# Antibody mutations against nitrogen regulatory protein P-II

Target, nitrogen regulatory protein P-II from unclassified Bacteroidota: MKLITLLAIEIYKEDIINILKKAGVMTFSYSKITGYRDNTIEALNSNWFGTEMNESESVFFLAFVQESMVDKVFELTNSFNDAQSSTSHIHIASISVEKTN

Starting Fv, with heavy (HC) and light (LC) chains each numbered sequentially: VH: QVQLVQSGAEVKKPGASVKVSCKASGYTIEKHNMHWVRQAPGQGLEWMGTIIPILDLANYAQKFQGRVSMTRDTSTSTVYMELSSLRYEDTAVYYCARLRRSYYYDSPGYGRGALDYWGQGTLVTVSS VL: QSVLTQPASVSGSPGQSITISCTGTSSDVGRNIYVSWYQQHPGKAPKLMIYETSKRASGVSSRFSGSKSGNTASLTISGLQAEDEADYYCFSGAKERSFVFGGGTKLTVL

Computed backbone of the complex, before any changes:
Amino acid sequence: MKLITLLAIEIYKEDIINILKKAGVMTFSYSKITGYRDNTIEALNSNWFGTEMNESESVFFLAFVQESMVDKVFELTNSFNDAQSSTSHIHIASISVEKTN
Amino acid sequence: QVQLVQSGAEVKKPGASVKVSCKASGYTIEKHNMHWVRQAPGQGLEWMGTIIPILDLANYAQKFQGRVSMTRDTSTSTVYMELSSLRYEDTAVYYCARLRRSYYYDSPGYGRGALDYWGQGTLVTVSS
Amino acid sequence: QSVLTQPASVSGSPGQSITISCTGTSSDVGRNIYVSWYQQHPGKAPKLMIYETSKRASGVSSRFSGSKSGNTASLTISGLQAEDEADYYCFSGAKERSFVFGGGTKLTVL
Repeated sequence: MKLITLLAIEIYKEDIINILKKAGVMTFSYSKITGYRDNTIEALNSNWFGTEMNESESVFFLAFVQESMVDKVFELTNSFNDAQSSTSHIHIASISVEKTN
Repeated sequence: QVQLVQSGAEVKKPGASVKVSCKASGYTIEKHNMHWVRQAPGQGLEWMGTIIPILDLANYAQKFQGRVSMTRDTSTSTVYMELSSLRYEDTAVYYCARLRRSYYYDSPGYGRGALDYWGQGTLVTVSS
Repeated sequence: QSVLTQPASVSGSPGQSITISCTGTSSDVGRNIYVSWYQQHPGKAPKLMIYETSKRASGVSSRFSGSKSGNTASLTISGLQAEDEADYYCFSGAKERSFVFGGGTKLTVL
């Protein structure tokens, strides 16, 4: 059993839902969150430090999946990311679950 | 090696539709996204949209929203672009072009927007 | 509405270096860390020359180089040759899920 997390700007919410369904992941949870980006990574090219500039409306997804589904979710997510015109991507991770019900 | 072979030239009347095919060989079409680009006579290149074959999903340029449809058939390794309600100004050469894939495990690698292989082009002429 | 501005034409003599600019009017070039460049000879499909702003595509002469500073990407052709006479397009991401070509630059070799 693996726990998959997906994190993205809120405009990708429906795309993540489509990705999960196409992978056969029919049960998942998501919530709106505030995304924070530390502008220090971009400091070489920017001096703007407003707190509103560091925050974005984002979404966070959680799904418990069988290990056999993980590669498909990653493949779909990476293909989606490759079609985007910006550096704002869906960030995906797979976490091993020691114990679950 | 990688090839993109498009369907032949077409002559259409205003108000008709055209469906251009792009048959891929030398790779699995689900592993690469595909852009459609057109070029009117004597004009520059114009991006029309992108299909994501593994998701059966497309993003269209705002100008074409509502008149363009991009689809794929993975069993024949072919993508399609259909443009409806044709106008005289839709006379152009239409290209399919493959998006270079990123290497995700070494870095979040970004060949984004880079079109590494192009079809030969399909001339669509809209005339009465 | 995103626009990539290129000069309509540039010219040079054989052996010279020339530079073609591509300037975004919004966050297109500045926000996207990747610009690609395409060469198109008359009657032919475009050919990828530079990807990821500065990387040469396979089989492209080292005379071609790309760079970016601020909102302007540049394609530089050194040791200009007659076969370099073509149209050149920059390409980059635009607002959400969209992409844009520059208007194109006709390079004439005198």

All structures and effects described here are computed predictions, unverified by experiment.

## HC Y110Q + LC I33E

With HC Y110Q + LC I33E, predicted binding rises over the starting design. HC Tyr110 packs against target His89, whereas glutamine makes no lasting contact. LC Glu33 trades isoleucine's contact with target Thr87 for packing on Ser85 and Ser86 and hydrogen bonds to the Ser86 side chain and backbone. A carboxylate plausibly suits this hydroxyl-rich loop, although neither mutation is tested alone. Both are carried forward.

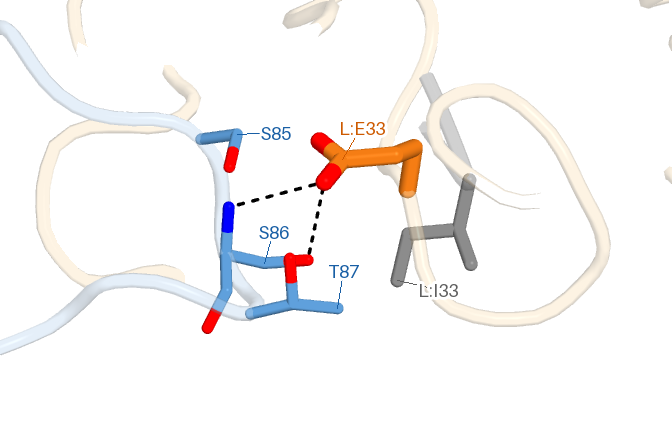
LC I33E beside target Ser85, Ser86 and Thr87, with the old side chain gray, the new one orange and target residues blue. Here and below, any dashes link polar atoms that lie close in one sampled model; only those that persist from model to model count as bonds in the text.

## HC L57P + HC S102R

When HC L57P + HC S102R is added, the modelled hold on the target loosens sharply against the best design so far. HC Leu57 packs on target Phe80 and HC Ser102 grazes Asp82, but the variant has no reliable pose. Proline may distort CDR-H2, or arginine may crowd the interface.

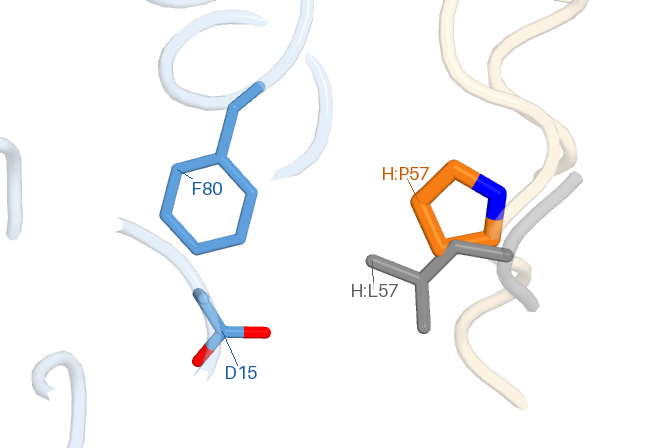
HC L57P with target Asp15 and Phe80.

## HC N33L + LC R97K

HC N33L + LC R97K greatly worsens predicted binding, leaving no dependable pose. HC Asn33 hydrogen-bonds to the target Ser79 backbone, which a leucine side chain cannot do. LC Arg97 packs on target Tyr12 and forms a salt bridge with Asp15. Lysine keeps the charge but lacks the flat guanidinium group, so either loss could be responsible.

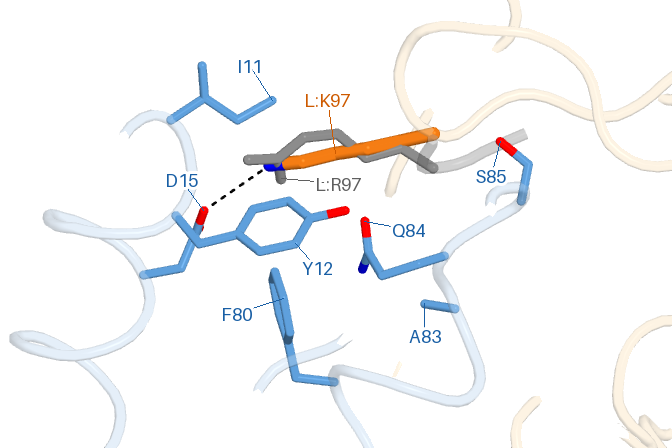
LC R97K near target Tyr12, Asp15 and Gln84.

## LC N32D + LC K95G + LC E96I

The computed effect of LC N32D + LC K95G + LC E96I is favorable for binding. LC Asn32 bonds to target Ser86 through its backbone, while aspartate uses its side chain and also packs on Ser85. LC position 95 remains peripheral. LC Ile96 packs on target Ile9 and Tyr12, where glutamate meets Ile9, Ile11 and Ser88. Removing a charge from this hydrophobic patch may help, but the credit cannot be divided. All three mutations join the best design so far.

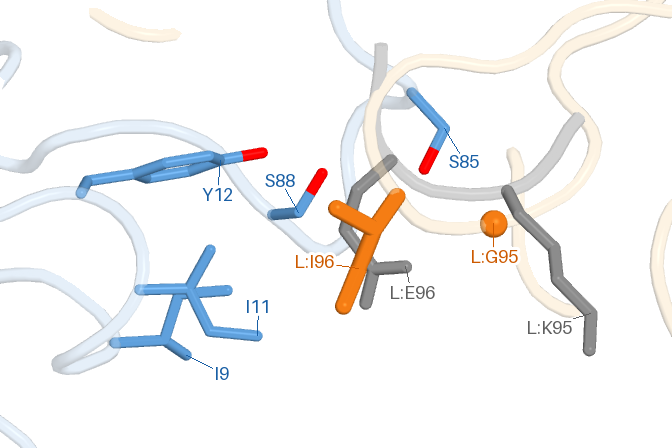
LC E96I + LC K95G near target Ile9, Ile11, Tyr12, Ser85 and Ser88.

## HC G109R + LC G93Y

Predicted affinity after HC G109R + LC G93Y is reduced. Both glycines contribute little direct contact. HC Arg109 adds hydrogen bonds from its backbone to target Ser86, and LC Tyr93 bonds to the target Asp82 backbone and packs on Gln84 and Ser85. LC Phe99 loses target Gln84. The added contacts do not explain the decline; the glycines may provide necessary room or flexibility.

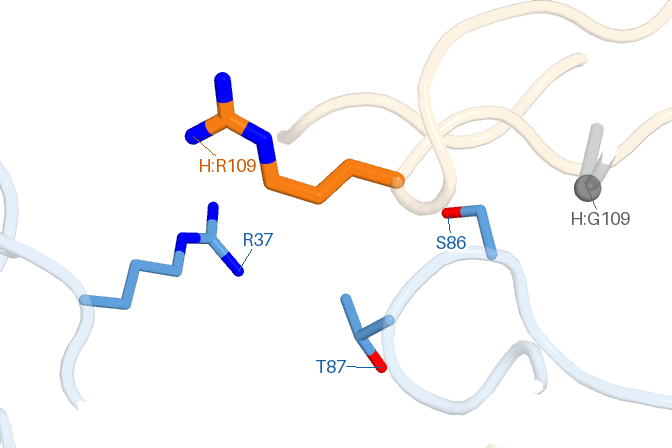
HC G109R near target Arg37, Ser86 and Thr87, with the old binder laid onto the new pose.

## HC I54V + LC R97L

With HC I54V + LC R97L, binding drops steeply in the model, and no credible pose emerges. Valine shortens HC Ile54, which rests on target Glu75 and Leu76. Leucine at LC 97 cannot form the salt bridge to target Asp15. Together with the lysine variant, this suggests a need for arginine, though both replacements have accompanying mutations.

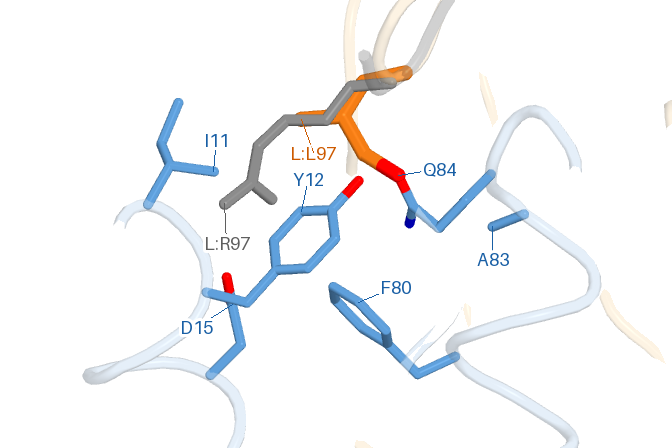
LC R97L near target Tyr12, Asp15 and Gln84.

## HC L55R + HC R101K

Once HC L55R + HC R101K is present, the predicted hold weakens greatly and the pose becomes uncertain. HC Leu55 sits against Ile19, Lys22, Leu76 and Phe80 on the target's helices. Arginine would bring positive charge into a largely hydrophobic site beside a lysine. That seems the likelier problem, since HC Arg101 only brushes target Asp82.

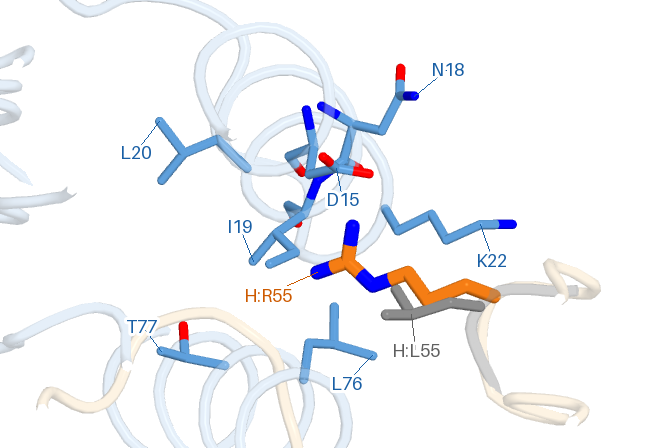
HC L55R near target Ile19, Lys22 and Leu76, with the variant laid onto the earlier design's pose.

## HC L55F + HC L99F

HC L55F + HC L99F worsens modelled binding. HC Phe55 retains leucine's target partners, and HC Phe99 still packs on target Asp82, but the pose shifts. HC Arg101 gains salt bridges to target Glu75 and Asp82, while HC Ile52 loses target Ser79 and Phe80 and HC Leu57 loses Phe80. The larger rings may displace CDR-H2 from its close fit.

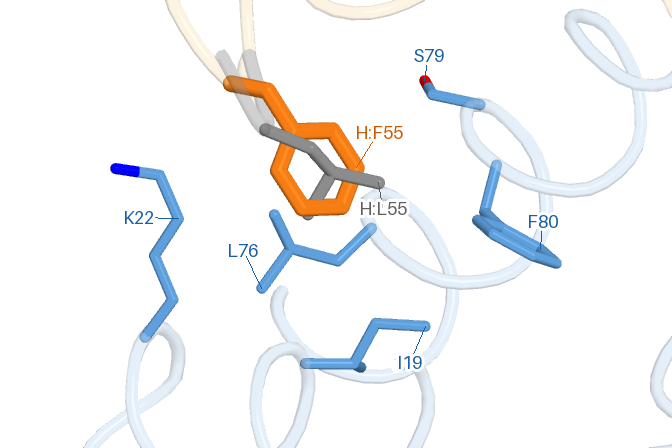
HC L55F with target Ile19, Lys22, Leu76 and Phe80.

## HC Y104F + LC G93K

The predicted effect of HC Y104F + LC G93K is unfavorable. Without its hydroxyl, HC residue 104 loses a glancing contact with target Asn78. LC Lys93 packs on target Gln84 and Ser85 and bonds to the Gln84 backbone, but the pose moves and LC Arg97 loses its backbone bond to that glutamine. As with tyrosine, a large side chain at LC 93 may disturb its neighbors.

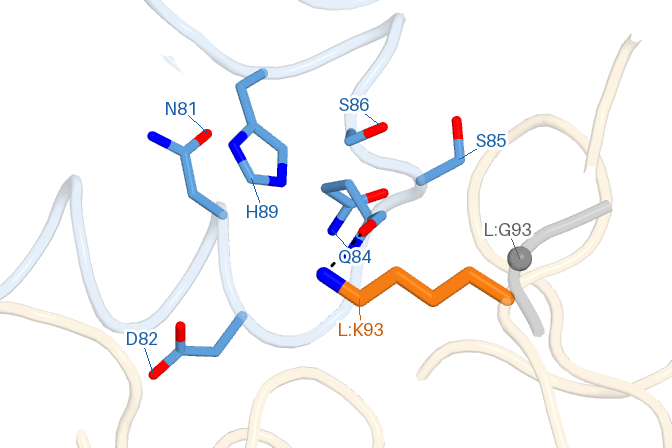
LC G93K near target Asp82, Gln84 and Ser85.

## HC N33R + HC L55Y

Computed affinity after HC N33R + HC L55Y is greatly reduced, with no trustworthy pose. Arginine may be too long to reproduce the bond from HC Asn33 to the target Ser79 backbone. Tyrosine at HC 55 adds both bulk and a polar hydroxyl where leucine meets target Ile19, Leu76 and Phe80.

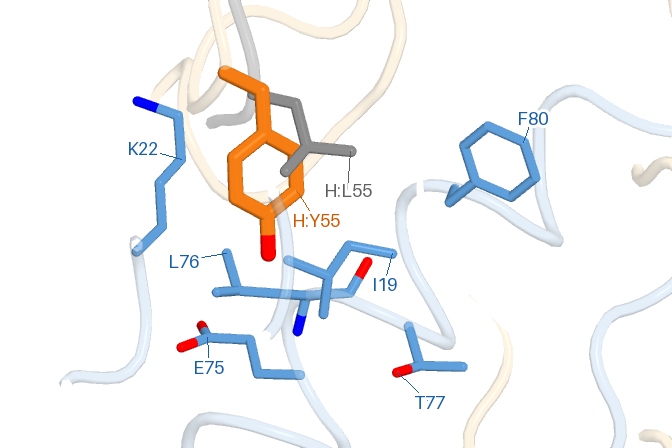
HC L55Y near target Ile19, Lys22, Leu76 and Phe80, with the variant laid onto the earlier design's pose.

## HC L55A + HC N59K

With HC L55A + HC N59K, predicted binding falls sharply, and the model cannot place the antibody reliably. Alanine probably leaves the hydrophobic site of HC Leu55 underfilled. Lysine adds length and charge where HC Asn59 skims target Ala83 and Gln84, and may also contribute.

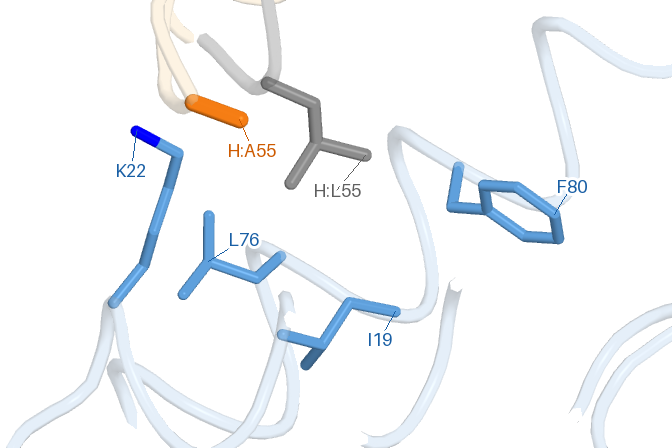
HC L55A with target Ile19, Lys22, Leu76 and Phe80.

## HC N59E + LC I96F

When HC N59E + LC I96F is introduced, the modelled hold loosens. HC Glu59 turns a faint contact with target Gln84 into a hydrogen bond, while LC Arg97 loses its backbone bond to the same residue. LC Phe96 keeps target Tyr12 but exchanges Ile9 for Ile11. Either mutation could unsettle the fit of CDR-L3.

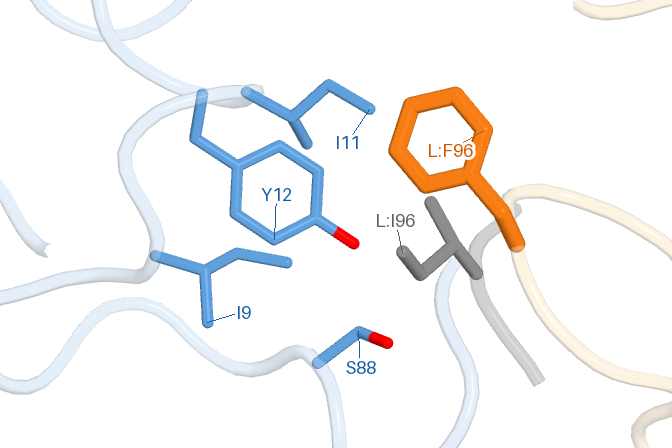
LC I96F with target Ile9, Ile11, Tyr12 and Ser88.

## HC L55P + HC G109V

HC L55P + HC G109V makes predicted binding much worse and yields no convincing pose. Proline lacks the reach of HC Leu55 toward the target's helices and constrains the backbone. HC Gly109 has no persistent target contact, but a branched valine could restrict the shape of CDR-H3.

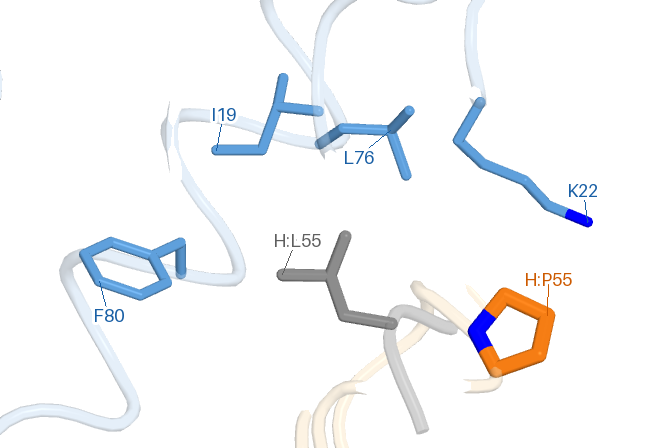
HC L55P with target Ile19, Lys22, Leu76 and Phe80.

## HC L57K + HC Y105P

The modelled effect of HC L57K + HC Y105P is favorable. HC Lys57 gives up leucine's packing on target Phe80 and only grazes Asn18, while neither residue at HC 105 contacts the target consistently. These contacts do not explain the gain, though proline might stiffen CDR-H3 helpfully. The Phe80 contact appears dispensable, so its loss alone is unlikely to explain the HC L57P result. Both mutations enter the best design so far.

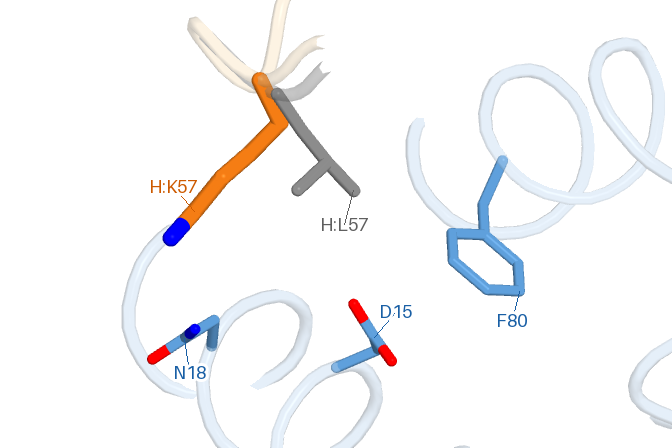
HC L57K with target Asp15, Asn18 and Phe80.

## HC N33S + LC D32E

Predicted affinity after HC N33S + LC D32E is greatly reduced. HC Ser33 loses asparagine's bond to the target Ser79 backbone. The longer LC Glu32 forms a salt bridge with target Arg37 but abandons Ser85 and Ser86. The pose shifts, and LC Glu33 and LC Tyr34 also lose contacts with target Ser86. Side-chain length may matter at both positions.

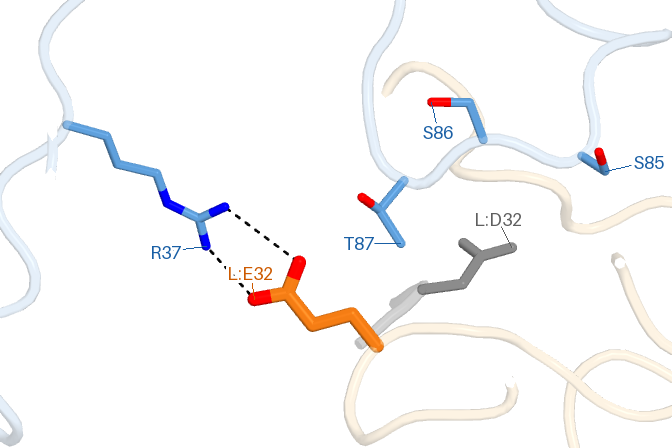
LC D32E near target Arg37, Ser85 and Ser86.

## Final design and target preferences

The best design overall carries HC L57K + Y105P + Y110Q and LC N32D + I33E + K95G + E96I. Its predicted binding is far better than that of the starting design, with moderate confidence in the interface.

Final sequence: VH: QVQLVQSGAEVKKPGASVKVSCKASGYTIEKHNMHWVRQAPGQGLEWMGTIIPILDKANYAQKFQGRVSMTRDTSTSTVYMELSSLRYEDTAVYYCARLRRSYYPDSPGQGRGALDYWGQGTLVTVSS VL: QSVLTQPASVSGSPGQSITISCTGTSSDVGRDEYVSWYQQHPGKAPKLMIYETSKRASGVSSRFSGSKSGNTASLTISGLQAEDEADYYCFSGAGIRSFVFGGGTKLTVL

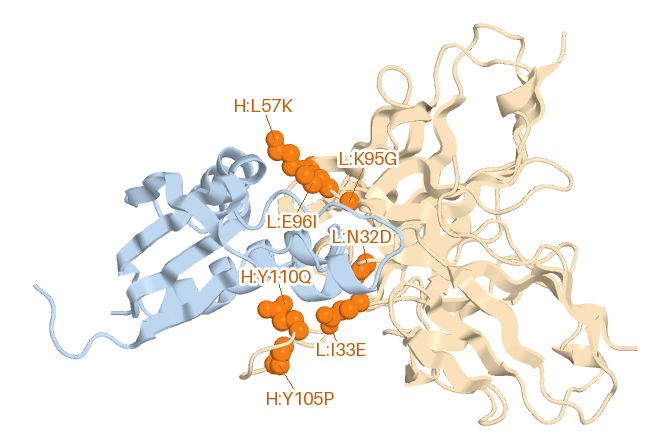
The final complex, with the target pale blue, the binder pale orange and side chains that differ from the start as orange spheres.

Because mutations are always combined, individual preferences remain inferences. Against the target's helices, the predictions favor aliphatic HC Ile52, Ile54 and Leu55 across Glu75, Leu76, Ser79, Phe80 and Ala83, with HC Asn33 bonding to the Ser79 backbone. HC Leu99 and Ser102 meet target Asp82. On the light chain, they favor LC Arg97 for target Tyr12 and Asp15, and aliphatic LC Ile96 for target Ile9 and Ile11. Acidic LC Asp32 and Glu33 suit the target's serine loop, with the short aspartate bonding to Ser86.

The predictions argue against replacing HC Asn33, HC Leu55 or LC Arg97, even conservatively, against lengthening LC Asp32, and against adding bulk at LC Gly93 or HC Gly109. They favor preserving this fit over gaining hydrogen bonds or salt bridges that displace existing contacts.